The starting design is a 93-residue helical minibinder that lays its second helix across the target, an anti-anti-sigma factor from Burkholderiales. All structures here are computed, and each verdict on binding is a prediction from the modelled interface, not a measurement.

Target sequence: MLILPQALTQTQATQSLAGLAAEMANEGEQVVVDVAPLAQFDSVALAVLLALHRQAQALGKSLQLQGTPPRLADLARLYGVSDLLGLAPAVAPAGPR

Starting binder sequence: PSESEIEKNIKELLELKEKAGNLAEELVAKAPDEEAKEYINFIYFLMKFMIDDYVKKGQPPSANEFLDEVEELLSKNSKRFRETFKFMKRLLQ

Predicted structure:
């Protein structure tokens, strides 16, 4: 399981991605990312998660997020990257917007 | 692809990464609001991470192919995201 740090802004993004990507190689076919620890972040956190998602796909693995803070989920929806990150709608798929 | 084509594409992507970083810094300094800064930074770091991965793992696209890939990846994002990237793409080409 990959565990996100408490802070993921542009100052931590490159180093955090490098560490998480290195750990991904040791994971099984389904890679779970624990997002619950993340408290301080900006839009760059979404870039990190999208990069991890693309890297998992390249390894033939699936990436699943757990414990996503509501504020991050809202940001992902605002930026239109929820589907790219594999974030499910709450209970059912939302209609097109 | 030949070894020389791979080396050419890696060089192009590394130059693009440097150029994109300089451009992002400039655009953030001139950004009209915090939301614009967030879009610019997201796009730059996404490009940086994709380029770093291509350089590490091989089979890199050309710079133009890479920019098209980023545009397609962002095609389902908000209008402001797509417009911000189109603007950056023009300046990077």
């Amino acid at each position: 399981m990959l565990i996100l740090p408490q802070a993921l802004t542009q100052t931590q993004a490159t180093q955090s991605l490098a560490g998480l990507a290195a750990e991904m190689a040791n994971e099984g076919e389904q890679v779970v990312v624990d997002v619950a620890p993340l408290a301080q972040f900006d839009s760059v956190a979404l870039a990190v998660l999208l990069a991890l998602h693309r890297q998992a796909q390249a390894l033939g693995k699936s990436l699943q997020l757990q414990g996503t803070p509501p504020r991050l989920a809202d940001l992902a929806r605002l930026y239109g990257v929820s589907d790219l990150l594999g974030l499910a709608p709450a209970v059912a798929p939302a209609g097109p917007r | 692809p030949s070894e020389s084509e791979i080396e050419k594409n890696i060089k192009e992507l590394l130059e693009l990464k440097e150029k994109a970083g300089n451009l992002a810094e400039e655009l953030v300094a001139k950004a009209p609001d915090e939301e614009a800064k967030e879009y610019i930074n997201f796009i730059y770091f996404l490009m940086k991470f994709m380029i770093d991965d291509y350089v590490k793992k091989g089979q890199p696209p050309s710079a133009n192919e890479f920019l098209d890939e980023v545009e397609e990846l962002l095609s389902k994002n908000s209008k402001r995201f797509r417009e911000t990237f189109k603007f950056m793409k023009r300046l990077l080409q």

Along binder helix 2, Phe42, Phe45, Leu46 and Phe49 face a largely nonpolar surface that includes target Val44, Ala47 and Leu50, while binder Glu38 meets target Ser43. From helix 3, Glu69 pairs with target Arg54 and Leu73 rests on target Leu84. Binder Tyr39, Asn77 and Phe81 gather around target Tyr79. Each round mutates the current lead, the best binder so far.

## Round 1: Position 45

Phe45, which lies against target Gln10 and Val44, is mutated to Ile. Predicted binding is much weaker, so the lead stands. The variant cannot be placed reliably on the target; possibly the shorter, branched side chain fails to cover what the ring covers.

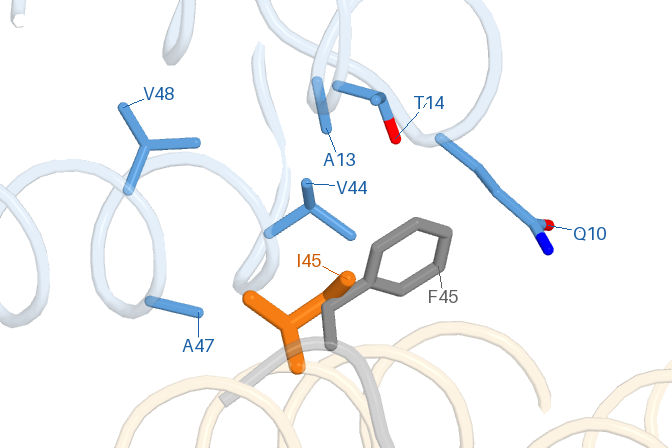
Phe45 to Ile, with the old side chain in gray, the new one in orange, and target residues including Gln10 and Val44 in blue. Each close-up shows one of several predicted models, with close polar atoms joined by dashes; the text goes by what most predictions agree on, which may be fewer bonds.

## Round 2: Positions 45, 46 and 81

This round combines Phe45 to Leu, Leu46 to Met and Phe81 to Ile. On the target, the first original residue touches Gln10 and Val44, the second Leu50 and the third Tyr79. The set is predicted to impair binding severely and is dropped.

Met46 and Ile81 keep their partners, but Leu45 loses target Gln10, and binder Glu38 loses its side-chain hydrogen bonds to target Ser43. Removing two rings may thin the packing, though no single mutation can be blamed.

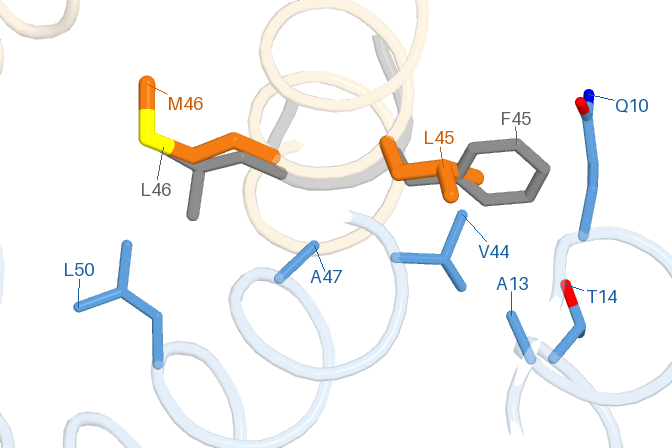
Phe45 to Leu and Leu46 to Met, near target Gln10, Val44 and Leu50.

## Round 3: Position 38

Glu38 hydrogen-bonds to target Ser43 and sits near target Asp42, another negative charge. With Glu38 to Thr, predicted binding is weaker, and the lead is unchanged.

Thr38 keeps the backbone hydrogen bond to target Ser43, loses the side-chain ones and adds one to target Tyr79. The charge repulsion is gone, but threonine branches close to the backbone, which may suit this helical position poorly.

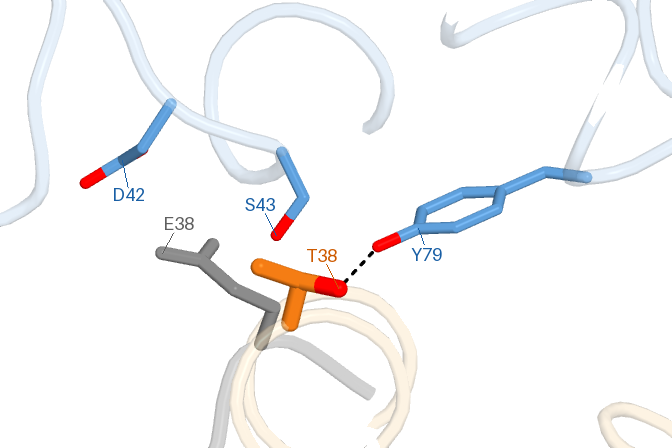
Glu38 to Thr, beside target Asp42, Ser43 and Tyr79.

## Round 4: Positions 49, 73 and 76

The mutations are Phe49 to Leu, Leu73 to Pro and Lys76 to His. Phe49 nestles among target Ala13, Thr14, Leu17, Ala47, Val48 and Ala51; Leu73 contacts target Leu84; and Lys76, in a loop, grazes target Gly80. The variant is expected to be a far weaker binder and is set aside.

No dependable arrangement of the complex emerges. Leucine may underfill the space left by Phe49, and proline may disrupt helix 3.

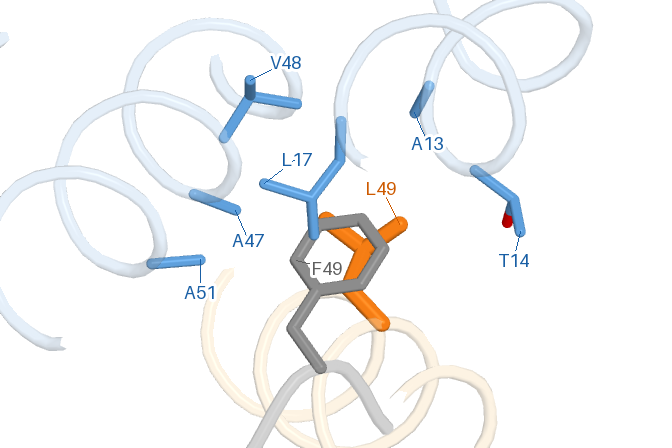
Phe49 to Leu, among target residues including Leu17, Val48 and Ala51.

## Round 5: Position 73

Leu73 to Ala changes only the residue resting on target Leu84. It is predicted to be very harmful, so Leu73 stays.

Ala73 makes no lasting contact, and binder Leu46 also comes away from target Leu50. This suggests that Leu73 both touches the target and supports the packing nearby.

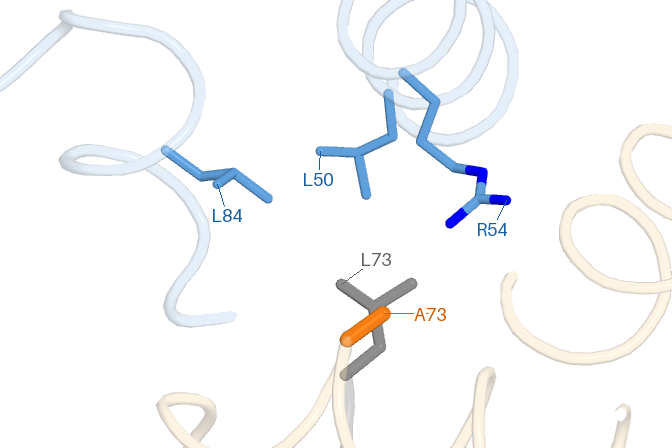
Leu73 to Ala, with target Leu50, Arg54 and Leu84.

## Round 6: Position 49

Phe49 to Asp replaces the ring lodged between the target helices carrying Leu17 and Val48. Predicted binding is far weaker, and the mutation is discarded.

The modelled binder finds no convincing position. A likely cause is the cost of stripping water from a charged group to bury it among mostly nonpolar residues.

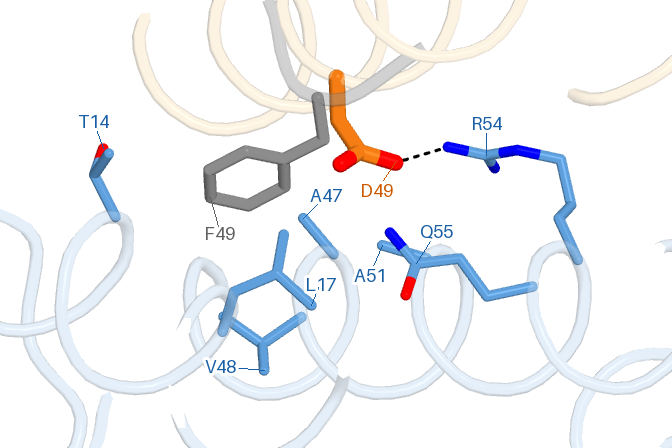
Phe49 to Asp, near target Leu17, Val48, Ala51 and Arg54.

## Round 7: Positions 45, 49 and 53

Phe45 to Tyr and Phe49 to Trp alter the rings lying on target Val44 and Val48 respectively, while Asp53 to Ser changes a residue that just brushes target Gln55. Together they are predicted to impair binding greatly, and none is kept.

The variant's placement is too uncertain to read contacts from. The site may lack room for larger, more polar rings, but the three effects cannot be separated.

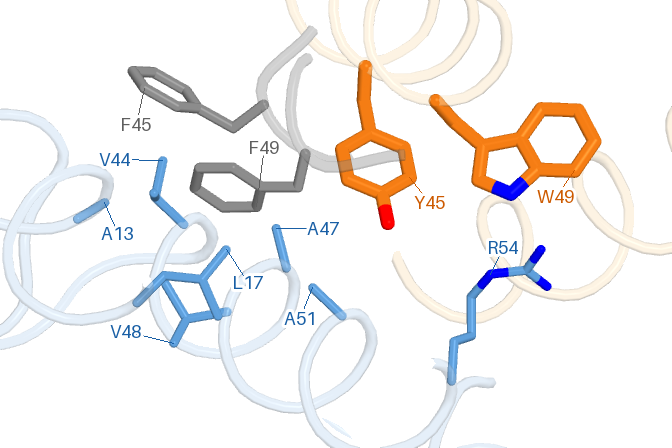
Phe49 to Trp and Phe45 to Tyr, overlaid on the earlier design's pose, near target Leu17, Val44 and Val48.

## Round 8: Position 38

Glu38 to Gly removes the side chain that bonds to target Ser43 and lies near target Asp42. This is predicted to improve binding, and the variant becomes the current lead.

The backbone hydrogen bond to target Ser43 survives. Binder Phe45 now also reaches target Ala13, and binder Asn77 reaches target Gly80. Threonine also removed the charge, so glycine's advantage probably involves its size, which may let the helix settle closer.

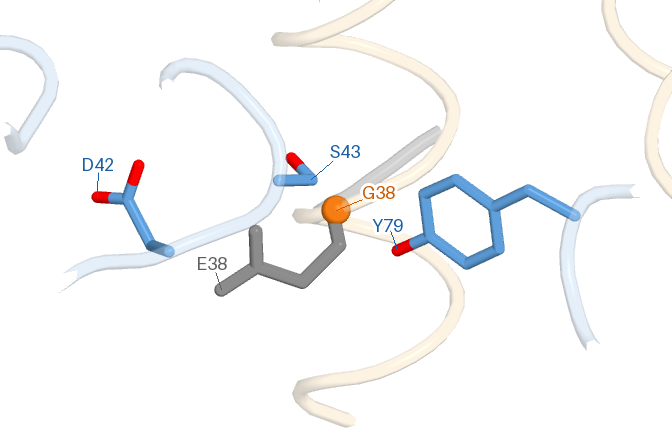
Glu38 to Gly, beside target Asp42, Ser43 and Tyr79.

## Round 9: Position 3

Glu3 to Arg reverses a charge in helix 1, at a residue with no persistent target contact. Predicted binding is stronger, so Arg3 joins Gly38 in the current lead.

Arg3 makes no persistent contact either. Elsewhere, the Gly38 backbone gains a hydrogen bond to target Tyr79, and binder Phe42 loses its packing against target Ser43. These contacts do not clearly explain the gain.

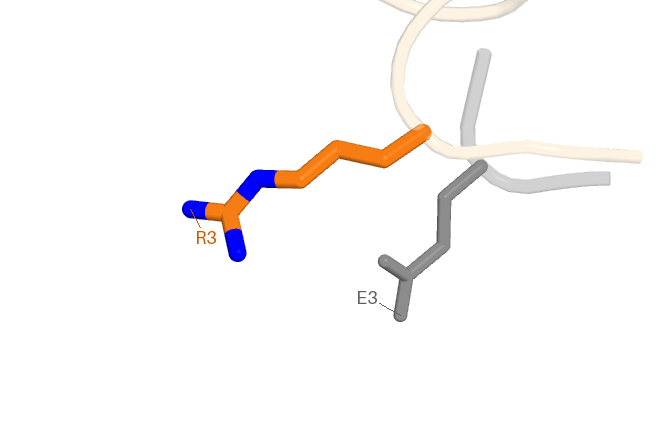
Glu3 to Arg, with no target residue near enough to draw.

## Round 10: Positions 41, 42 and 54

Asn41 to Leu, Phe42 to Tyr and Tyr54 to Glu come together. Phe42 presses against target Leu46, Ala47 and Tyr79, whereas Asn41 only skims target Gln10, Ser43 and Val44, and Tyr54 skims target Arg54. The combination is predicted to be highly harmful and is rejected.

No trustworthy model of the complex results. Burying the Tyr42 hydroxyl could be costly, although the other mutations may contribute.

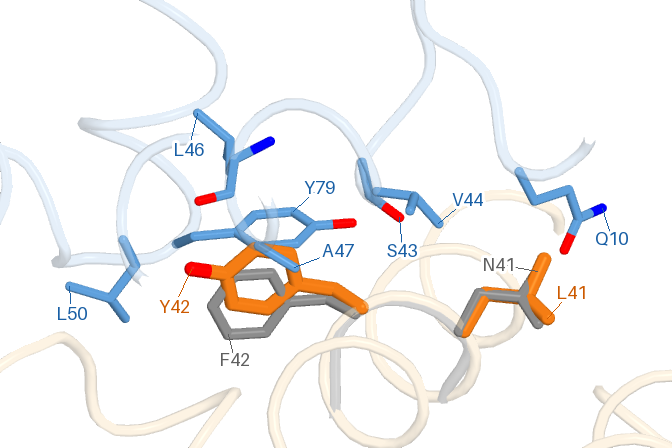
Phe42 to Tyr and Asn41 to Leu, overlaid on the earlier design's pose, near target Gln10, Leu46, Ala47 and Tyr79.

## Round 11: Positions 39, 45 and 49

Next come Tyr39 to Leu, Phe45 to Met and Phe49 to Val. Tyr39 contacts target Tyr79; Phe45 covers target Gln10, Ala13 and Val44; and Phe49 fills the patch around target Leu17 and Val48. A much weaker binder is expected, and the lead holds.

How this variant would sit is unresolved. Losing three rings at once plausibly removes too much packing surface.

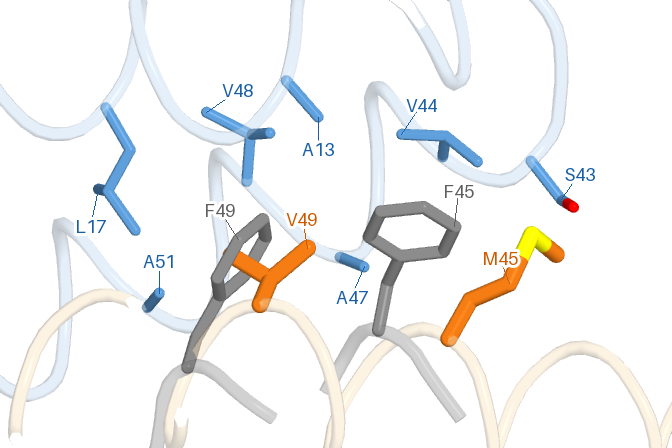
Phe49 to Val and Phe45 to Met, near target Ala13, Leu17, Val44 and Val48.

## Round 12: Position 42

Phe42, in contact with target Leu46, Ala47 and Tyr79, is mutated to Glu. This is predicted to impair binding sharply, so Phe42 remains.

The binder has no well-defined placement. As with Asp49, a charge probably cannot stand in for a ring on a nonpolar surface.

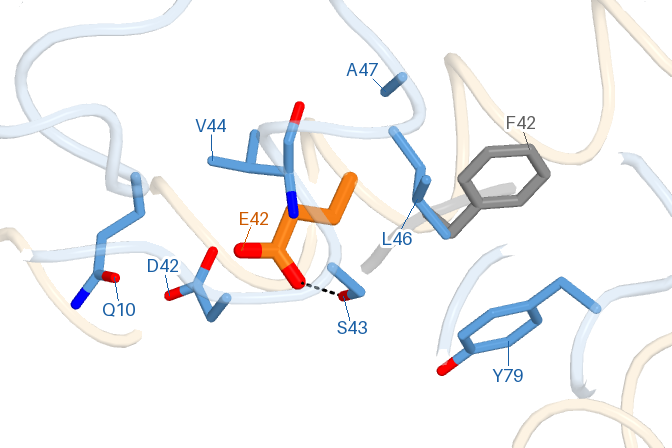
Phe42 to Glu, near target Asp42, Leu46, Ala47 and Tyr79.

## Round 13: Position 45

Phe45 to Val replaces the ring spanning target Gln10, Ala13 and Val44. Predicted binding is much weaker, and the lead keeps Phe45.

Val45 touches target Val44 and Ala47 but misses target Gln10 and Ala13. Binder Phe42 gains target Leu50, while binder Phe49 and Asn77 lose packing with target Ala47 and Tyr79 respectively. Valine seems too short to bridge the two target helices.

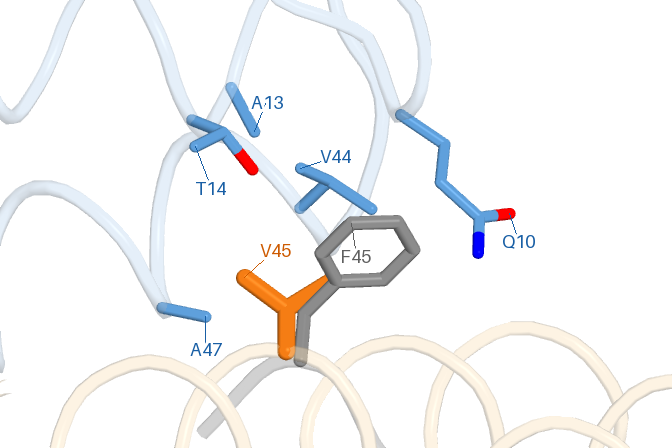
Phe45 to Val, near target Gln10, Ala13, Val44 and Ala47.

## Round 14: Positions 57, 69 and 77

The mutations are Lys57 to Arg, Glu69 to Tyr and Asn77 to Ser. Lys57 grazes target Ala58, Glu69 forms a salt bridge with target Arg54, and Asn77 leans on target Tyr79 and hydrogen-bonds to its backbone. The set is predicted to be helpful, and all three enter the current lead.

Arg57 remains peripheral, Tyr69 hydrogen-bonds to target Arg54, and Ser77 lightly touches target Tyr79, Gly80 and Val81. Binder Ser78 now rests against target Tyr79 and forms a backbone-to-backbone hydrogen bond with it. A smaller residue at 77 may let the loop approach, but the credit cannot be assigned to one mutation.

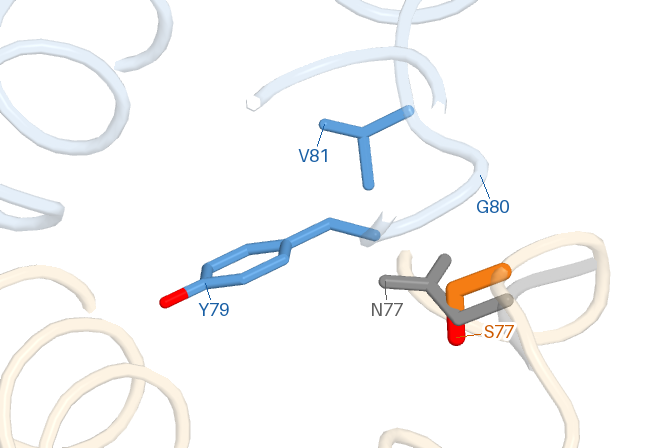
Asn77 to Ser, beside target Tyr79, Gly80 and Val81.

## Round 15: Positions 38, 39 and 50

This variant carries Gly38 to Tyr, Tyr39 to Ile and Met50 to Gln, at residues touching target Ser43, Tyr79 and Arg54 respectively. It is expected to be a far weaker binder and is not carried forward.

Those partners remain, and Tyr38 adds packing against target Asp42, Ser43 and Tyr79. However, binder Glu35, Phe42 and Phe45 lose target Leu78, Tyr79 and Ala13 respectively. Bulk at 38 may prop the helix away, though the other mutations could also matter.

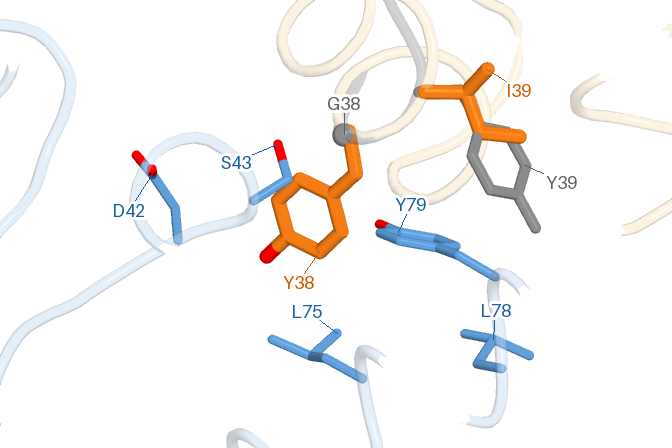
Gly38 to Tyr and Tyr39 to Ile, near target Asp42, Ser43, Leu78 and Tyr79.

## Round 16: Position 48

Lys48, in glancing contact with target Thr14, is mutated to Leu. The change is predicted to be harmless but brings no clear gain, so Lys48 stays.

Leu48 touches the same residue just as lightly, suggesting that neither side chain contributes much.

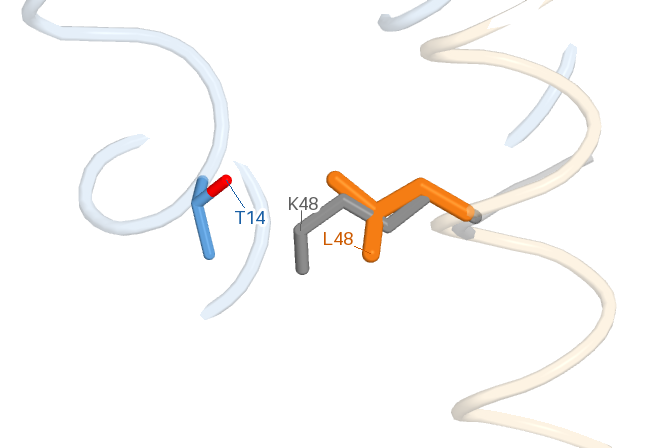
Lys48 to Leu, beside target Thr14.

## The overall best design

The lead from round 14 is the best overall, with far stronger predicted binding than the start. It carries Glu3 to Arg, Glu38 to Gly, Lys57 to Arg, Glu69 to Tyr and Asn77 to Ser.

Final binder sequence: PSRSEIEKNIKELLELKEKAGNLAEELVAKAPDEEAKGYINFIYFLMKFMIDDYVKRGQPPSANEFLDYVEELLSKSSKRFRETFKFMKRLLQ

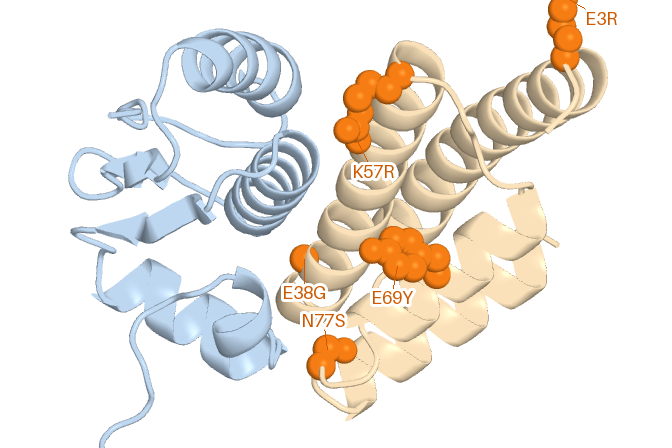
The whole final complex, with the target in pale blue, the binder in pale orange and the side chains that differ from the start as orange spheres.

## What this target wants

The predictions favor phenylalanine at binder positions 42, 45 and 49, covering the nonpolar surface around target Ala47, and leucine at 73 against target Leu84. Single mutations support each of these. At binder position 38 they favor glycine, whose backbone bonds to target Ser43.

Around that core, the best model surrounds target Tyr79 with binder Tyr39, Ser78 and Phe81, and meets target Arg54 with binder Met50 and Tyr69. The binder's Arg57, Tyr69 and Ser77 are favored only as a group, and Arg3 for unclear reasons.

The predictions argue against acidic residues at binder positions 42 and 49, short branched ones at 45, and trimming Leu73. With less certainty, since these were tried only in combinations, they also disfavor larger or more polar rings in the core and a bulky ring at 38.